User: Which surface of the BppU N-terminal domain-containing protein does this nanobody cover?
Target sequence: MDEVQLTKGDSLNFIFEIEETKQDLESCFFTCVKNKGDTNYAFIKSLNNGIKKVKTTGNSVIYSVRVAPEDTKNLDGTEYFAELKIKIDNDVFTPFQIILKFIDSIYKGVV
Starting nanobody: QVKLEESGGGLVQAGGSLRLSCAASGSTSSIFVMGWFRQAPGKEREFVADIDFLIDEIYYADSVKGRFTIYRDNYKNTVYLQMNSLKPEDTAVYYCNAQHMKGNRRYWGQGTQVTVSS

The predicted pose of the binder on its target:
């Protein structure tokens, strides 16, 4: 599982590509939890709520995901688990899972 | 490998205006988000504004909406922050930030000081 490091209150933007299709997603969720198995999200993004289609190119579709400053600035933990779930053609997939690791912005002695 | 250079900071009286610039150089073709953060002494860095170039979306912190305007030139290598109706609480070092399309790569400028006197 890949790890992404950022400071709470930074934005995080990334793209993902669904290969071998020109079909738009039926649904898409980027969900973040403090502990694996939690049912309460630290934040959740969905189509037109932090996730937008960028374009269709060749045999793939590209989407952009934004984790906003508001999503993370007030979190009280340092390590969170996030995953992307998509639905297409009535099938559900989890293309990737990541660890969000928050580090201090005043990380030492920078003046 | 991206370098960000900020300019346009300075001292200004409350109610005044400044325009910050951030020029990106190096391997810029994969940069898709550019924007501004600020950090005042003794406070955490906070988001100010950014632009997503892929979906043409602009985002502002609530504290600056209506007073600040972010925009880019047509050549995509420079973003500007027009800061109007400046208040003493806008005093901070302003940092340019850029995000690379491939996930976890982020770039920060050296910062430019903005000081708003009452």

Expert: It covers several strands and an adjoining loop, centred on target residues Asp10 to Ile15. The nanobody's CDR1 and CDR3 meet that stretch, CDR2 extends to Lys52, Val54, Ser64 and Arg66, and the framework touches Asp10 and Pro69. Numbering runs sequentially along each chain, without an antibody scheme. None of these binders has been made or assayed, so every structure and outcome is a prediction.

User: What happens with Phe32→Val, Val33→Gln and Gln99→Leu together?

Expert: That design is a far poorer predicted binder than the start, with no reliable placement on the target. Originally all three residues touch the target's Asn13, while Phe32 also lies against Phe14 and Gln99 hydrogen-bonds to Ser11 and Asn13. Leucine's side chain cannot make such bonds, but the blame cannot be assigned to one replacement.

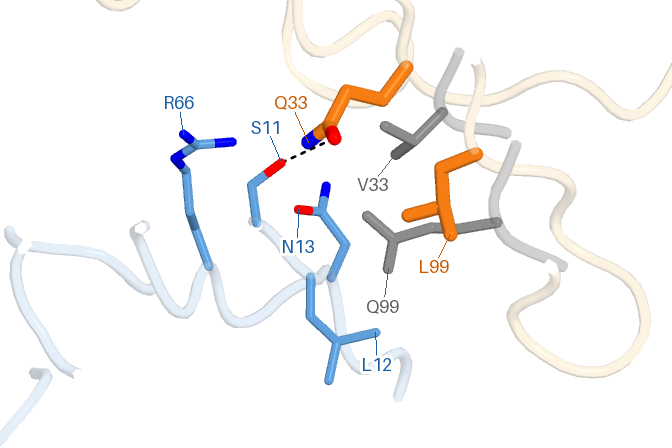
Gln99→Leu and Val33→Gln near target Ser11, Asn13 and Arg66, with old side chains gray, new ones orange and target residues blue. Dashes in these pictures mark polar contacts in a single prediction; the description keeps to bonds found in a majority of the models.

User: And Asp50→Asn, in CDR2?

Expert: It gives a much poorer predicted binder, whose position on the target is uncertain. Asp50 hydrogen-bonds to the target's Ser11 and forms a salt bridge with Arg66. Asparagine has nearly the same shape but no charge, which suggests that the salt bridge matters.

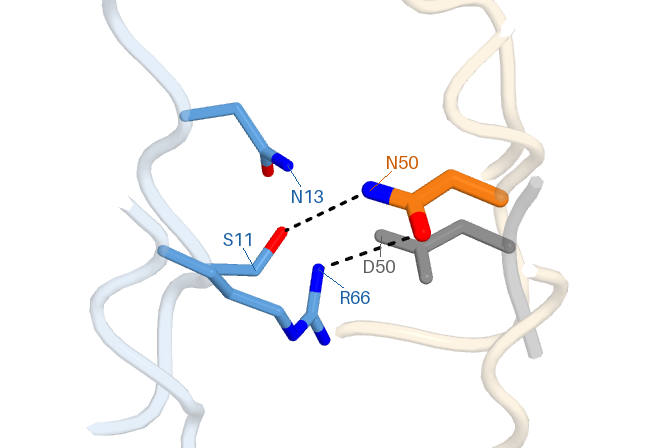
Asp50→Asn beside target Ser11, Asn13 and Arg66.

User: What about Gly103→Ala, in CDR3?

Expert: This is a better predicted binder and becomes the incumbent, the design to beat. Glycine has no consistent target contact, whereas alanine's methyl group rests on Phe14. The binder's Met101 also gains a backbone-to-backbone hydrogen bond with target Ile15, and its Ile55 reaches Ser64. Alanine probably adds hydrophobic contact while steadying the loop.

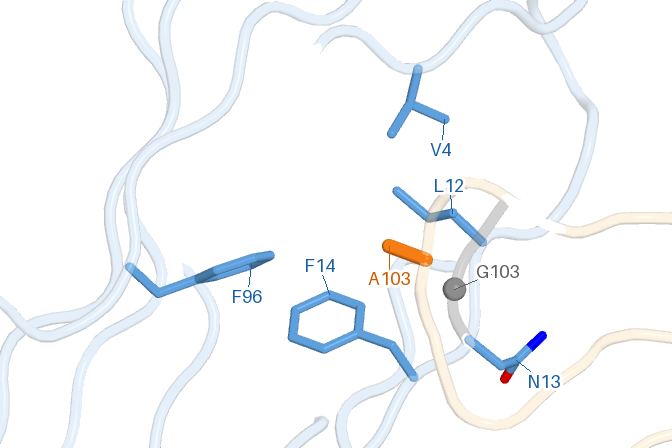
Gly103→Ala among target Val4, Leu12, Phe14 and Phe96.

User: With Ala103 in place, how does Arg105→Leu fare?

Expert: The result is a poorer predicted binder than the incumbent. Neither side chain holds a contact with the target, so direct contacts do not explain it. The backbone bond between binder Met101 and target Ile15 disappears, perhaps through a change in the loop's shape.

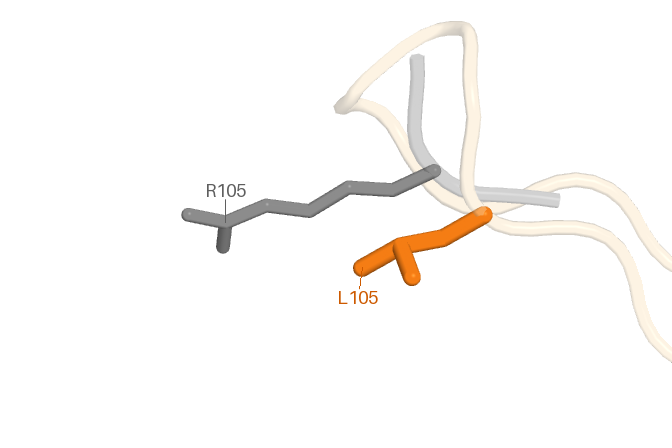
Arg105→Leu, with no target residue near enough to draw.

User: And its neighbour, Arg106→Tyr?

Expert: That makes a far poorer predicted binder. Tyrosine keeps arginine's hydrogen bond to the target's Ser11 backbone but loses the salt bridge with Asp10. Binder Phe32 and Met101 also lose their packing and backbone bond, respectively, with Ile15, and Ile55 leaves Ser64. A positive charge here seems to help anchor the interface.

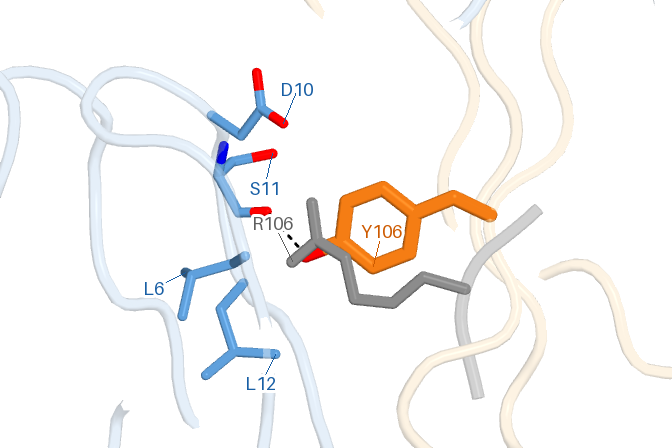
Arg106→Tyr beside target Asp10, Ser11 and Leu12.

User: Suppose Arg106→Tyr comes with Asp52→Val and Ile55→Asn.

Expert: The combination is also a far poorer predicted binder, and it finds no dependable pose. In the incumbent, Asp52 hydrogen-bonds to the target's Ser64, and Ile55 lies against Lys52, Val54 and Ser64. Since the tyrosine is costly alone, this says little about either CDR2 replacement.

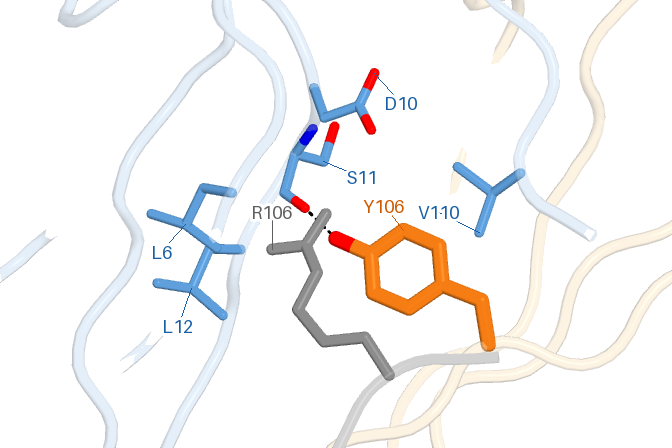
Arg106→Tyr in the combined design, near target Asp10, Ser11 and Leu12.

User: What does Gln99→Glu do?

Expert: It leaves a much poorer predicted binder. Glutamate keeps hydrogen bonds to the target's Asn13 but gives up glutamine's bond to Ser11 and contact with Leu12. Binder Asp50 loses Ser11 too, and Phe32 and the Met101 backbone lose their hold on Ile15. Glutamine's amide can both donate and accept hydrogen bonds, while a carboxylate only accepts, which may disrupt this network.

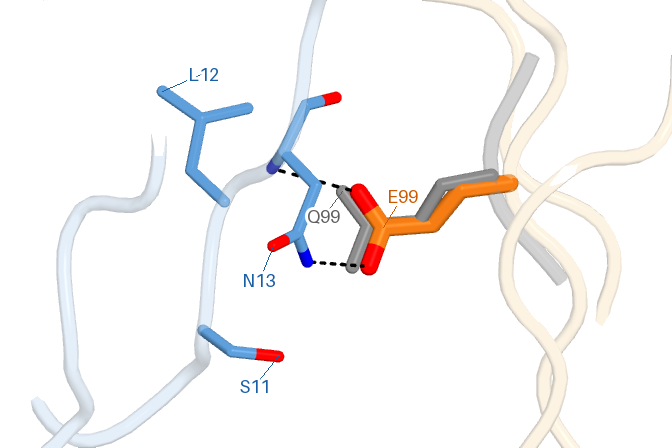
Gln99→Glu against target Ser11, Leu12 and Asn13.

User: How about Ile58→Pro, Met101→Ser and Asn104→Leu?

Expert: Together they yield a poorer predicted binder. Leu104 nestles against the target's Val4, Phe14 and Phe96, where asparagine only grazes Glu3 and Val4, and Ser101 preserves the Ile15 contacts. Binder Lys102 even gains a salt bridge with Glu17. However, binder Ile55 comes away from Lys52, Val54 and Ser64. Position 58 has no stable target contact with either residue, but proline might distort CDR2; its effect is not isolated.

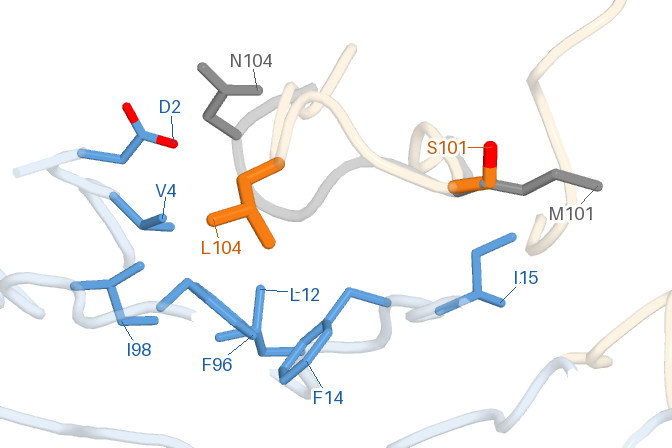
Asn104→Leu and Met101→Ser near target Val4, Phe14, Ile15 and Phe96.

User: And Leu54→Val on the binder?

Expert: A far poorer predicted binder results. Valine still touches the target's Val54, but binder Ile55 loses Lys52 and Val54, and binder Asp52 switches its hydrogen bond from Ser64 to Asn13. The shorter, beta-branched side chain appears to seat CDR2 differently.

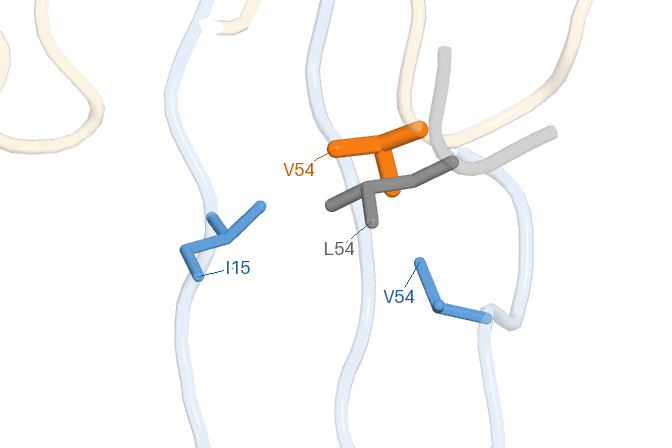
Leu54→Val beside target Ile15 and Val54.

User: What happens with Asp50→Glu?

Expert: The design is a better predicted binder and takes over as incumbent, keeping Ala103. Glutamate retains the Ser11 hydrogen bond and Arg66 salt bridge and adds a bond to the target's Asn13, although binder Ile55 slips off Ser64. Taken with the asparagine result, this suggests that the site wants a negative charge and rewards extra reach.

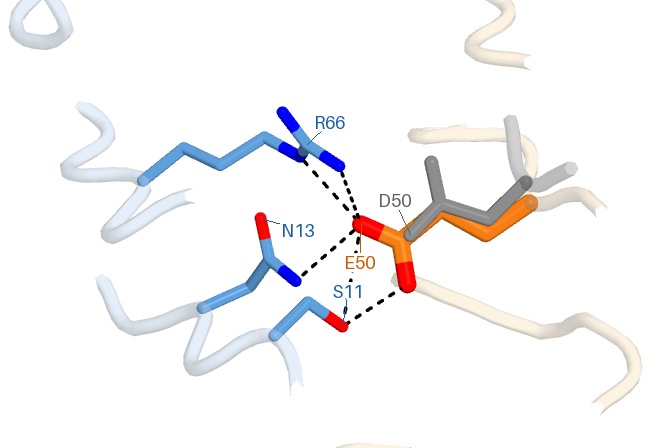
Asp50→Glu with target Ser11, Asn13 and Arg66.

User: Building on that, what of Asp52→Asn, His100→Asp and Met101→Ser?

Expert: They produce a better predicted binder, and all three carry forward in the new incumbent. The direct contacts hardly change: Asn52 still bonds to the target's Ser64, position 100 still only brushes Asn13 and Phe14, and Ser101 keeps its backbone bond and packing with Ile15. Elsewhere, binder Glu57 gains packing against Lys52, and Arg106 against Leu12. The fit may be subtly closer, but no single replacement can take the credit.

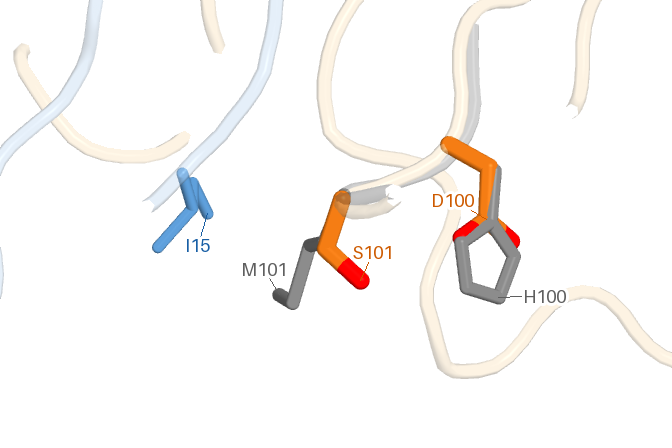
Met101→Ser and His100→Asp near target Ile15.

User: What about Ile55→His?

Expert: This one is a poorer predicted binder. Isoleucine touches both Lys52 and Val54 of the target, while histidine keeps only Lys52, and binder Arg106 loses Leu12. A flat, polar ring probably suits the hydrophobic Val54 less well than an aliphatic side chain does.

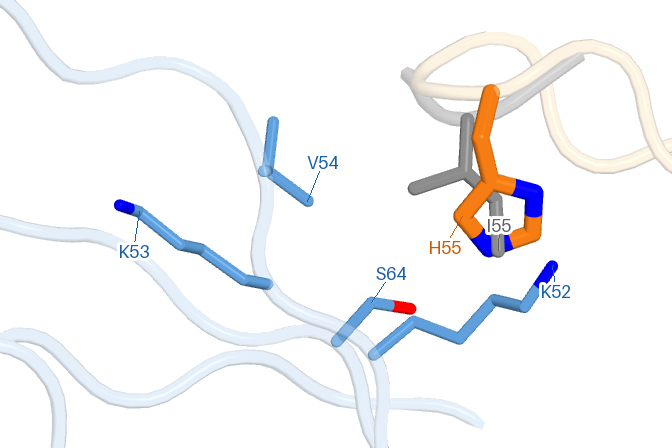
Ile55→His near target Lys52, Val54 and Ser64.

User: And Asn52→Trp, Asp100→Asn and Ala103→Asn?

Expert: That set is a far poorer predicted binder, with no trustworthy pose. Tryptophan puts a bulky ring where Asn52 bonds to the target's Ser64, and Asn103 puts a polar group where alanine meets Phe14. Either could hurt, and the change at the lightly contacting position 100 cannot be excluded.

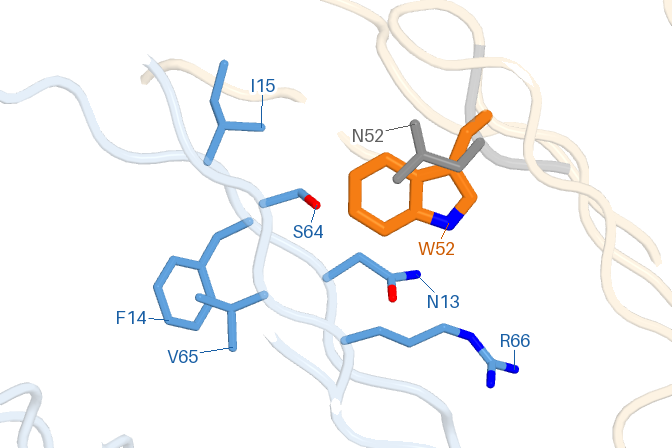
Asn52→Trp near target Asn13, Ser64 and Arg66.

User: How does Asn104→Asp turn out?

Expert: It is a much poorer predicted binder, and its placement is unresolved. Asn104 only skims the target's Glu3 and Val4, so lost contacts explain little. Possibly the new negative charge is repelled by Glu3 or is unwelcome beside the hydrophobic patch that Leu104 touches in the earlier design.

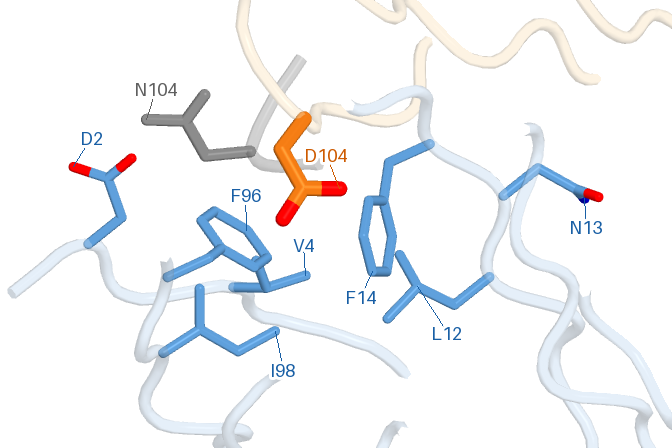
Asn104→Asp, overlaid on the incumbent's pose, near target Asp2, Val4, Phe14 and Phe96.

User: What does Phe32→Pro do in CDR1?

Expert: The outcome is a far poorer predicted binder, in a shifted pose. Phenylalanine lies across the target's Asn13, Phe14 and Ile15, whereas proline makes no lasting contact. Binder Ser101 loses its backbone bond to Ile15, Arg45 its bond to Thr7, and Arg106 its contact with Leu12. Losing the ring, constraining the backbone, or both may unseat the nanobody.

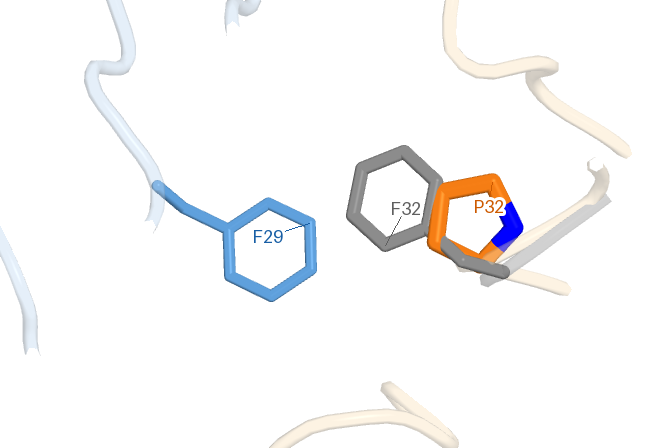
Phe32→Pro near target Phe29, with the old binder overlaid on the new pose.

User: And the reversions Glu50→Asp, Ser101→Met and Ala103→Gly?

Expert: They give a poorer predicted binder. Asp50 no longer reaches the target's Asn13, Gly103 only grazes Phe14 and its surroundings, and Met101 contacts Ile15 as serine does. Binder Arg106 trades its Ser11 and Leu12 contacts for a bond to the Gln5 backbone. The decline agrees with the separate gains from Glu50 and Ala103, but leaves serine's contribution open.

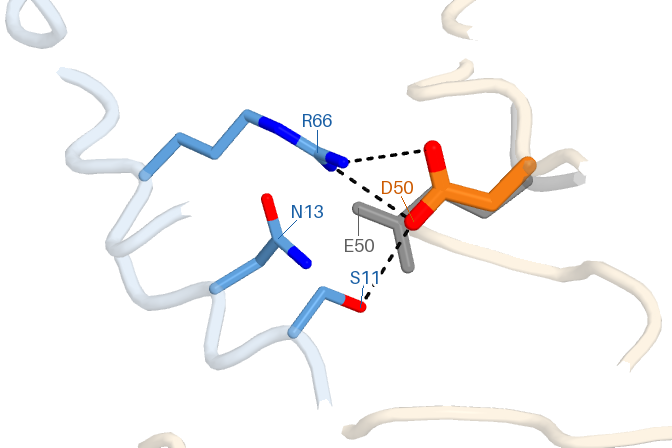
Glu50→Asp beside target Ser11, Asn13 and Arg66.

User: Which design is best overall?

Expert: The incumbent carrying Asp50→Glu, Asp52→Asn, His100→Asp, Met101→Ser and Gly103→Ala. It is a far better predicted binder than the start, with a confidently modelled interface.
Final nanobody: QVKLEESGGGLVQAGGSLRLSCAASGSTSSIFVMGWFRQAPGKEREFVAEINFLIDEIYYADSVKGRFTIYRDNYKNTVYLQMNSLKPEDTAVYYCNAQDSKANRRYWGQGTQVTVSS

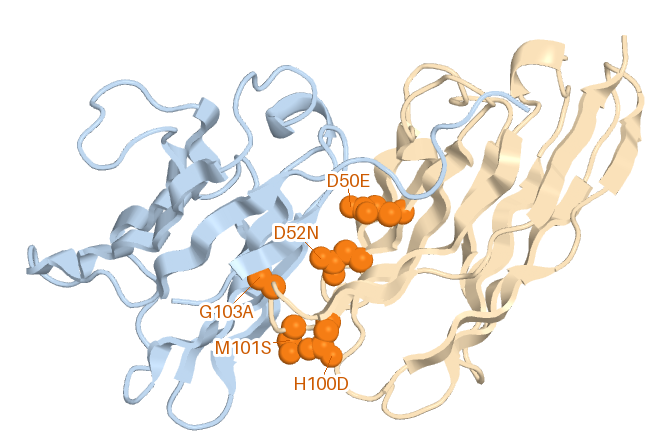
The final complex, with the target pale blue, the binder pale orange and side chains that differ from the start as orange spheres.

User: So what does this target want from a binder?

Expert: The predictions favor a polar core with matched charges: an acid at binder position 50, preferably glutamate, facing Arg66, Ser11 and Asn13; glutamine at 99 for Ser11 and Asn13; and arginine at 106 for Asp10, which framework Arg45 also engages.

Around that core they favor hydrophobic contact, with binder Phe32 across Asn13 to Ile15, Ala103 on Phe14, and Leu54 and Ile55 on the target's Val54. Position 52 appears suited to a small polar residue that bonds to Ser64. Position 101 pairs with Ile15 through its backbone, as either methionine or serine.

They argue against removing the charge at 50 or 106, adding a negative one at 99 or 104, and placing proline at 32, valine at 54 or histidine at 55. Even Arg105, without a consistent target contact, is better kept than changed to leucine.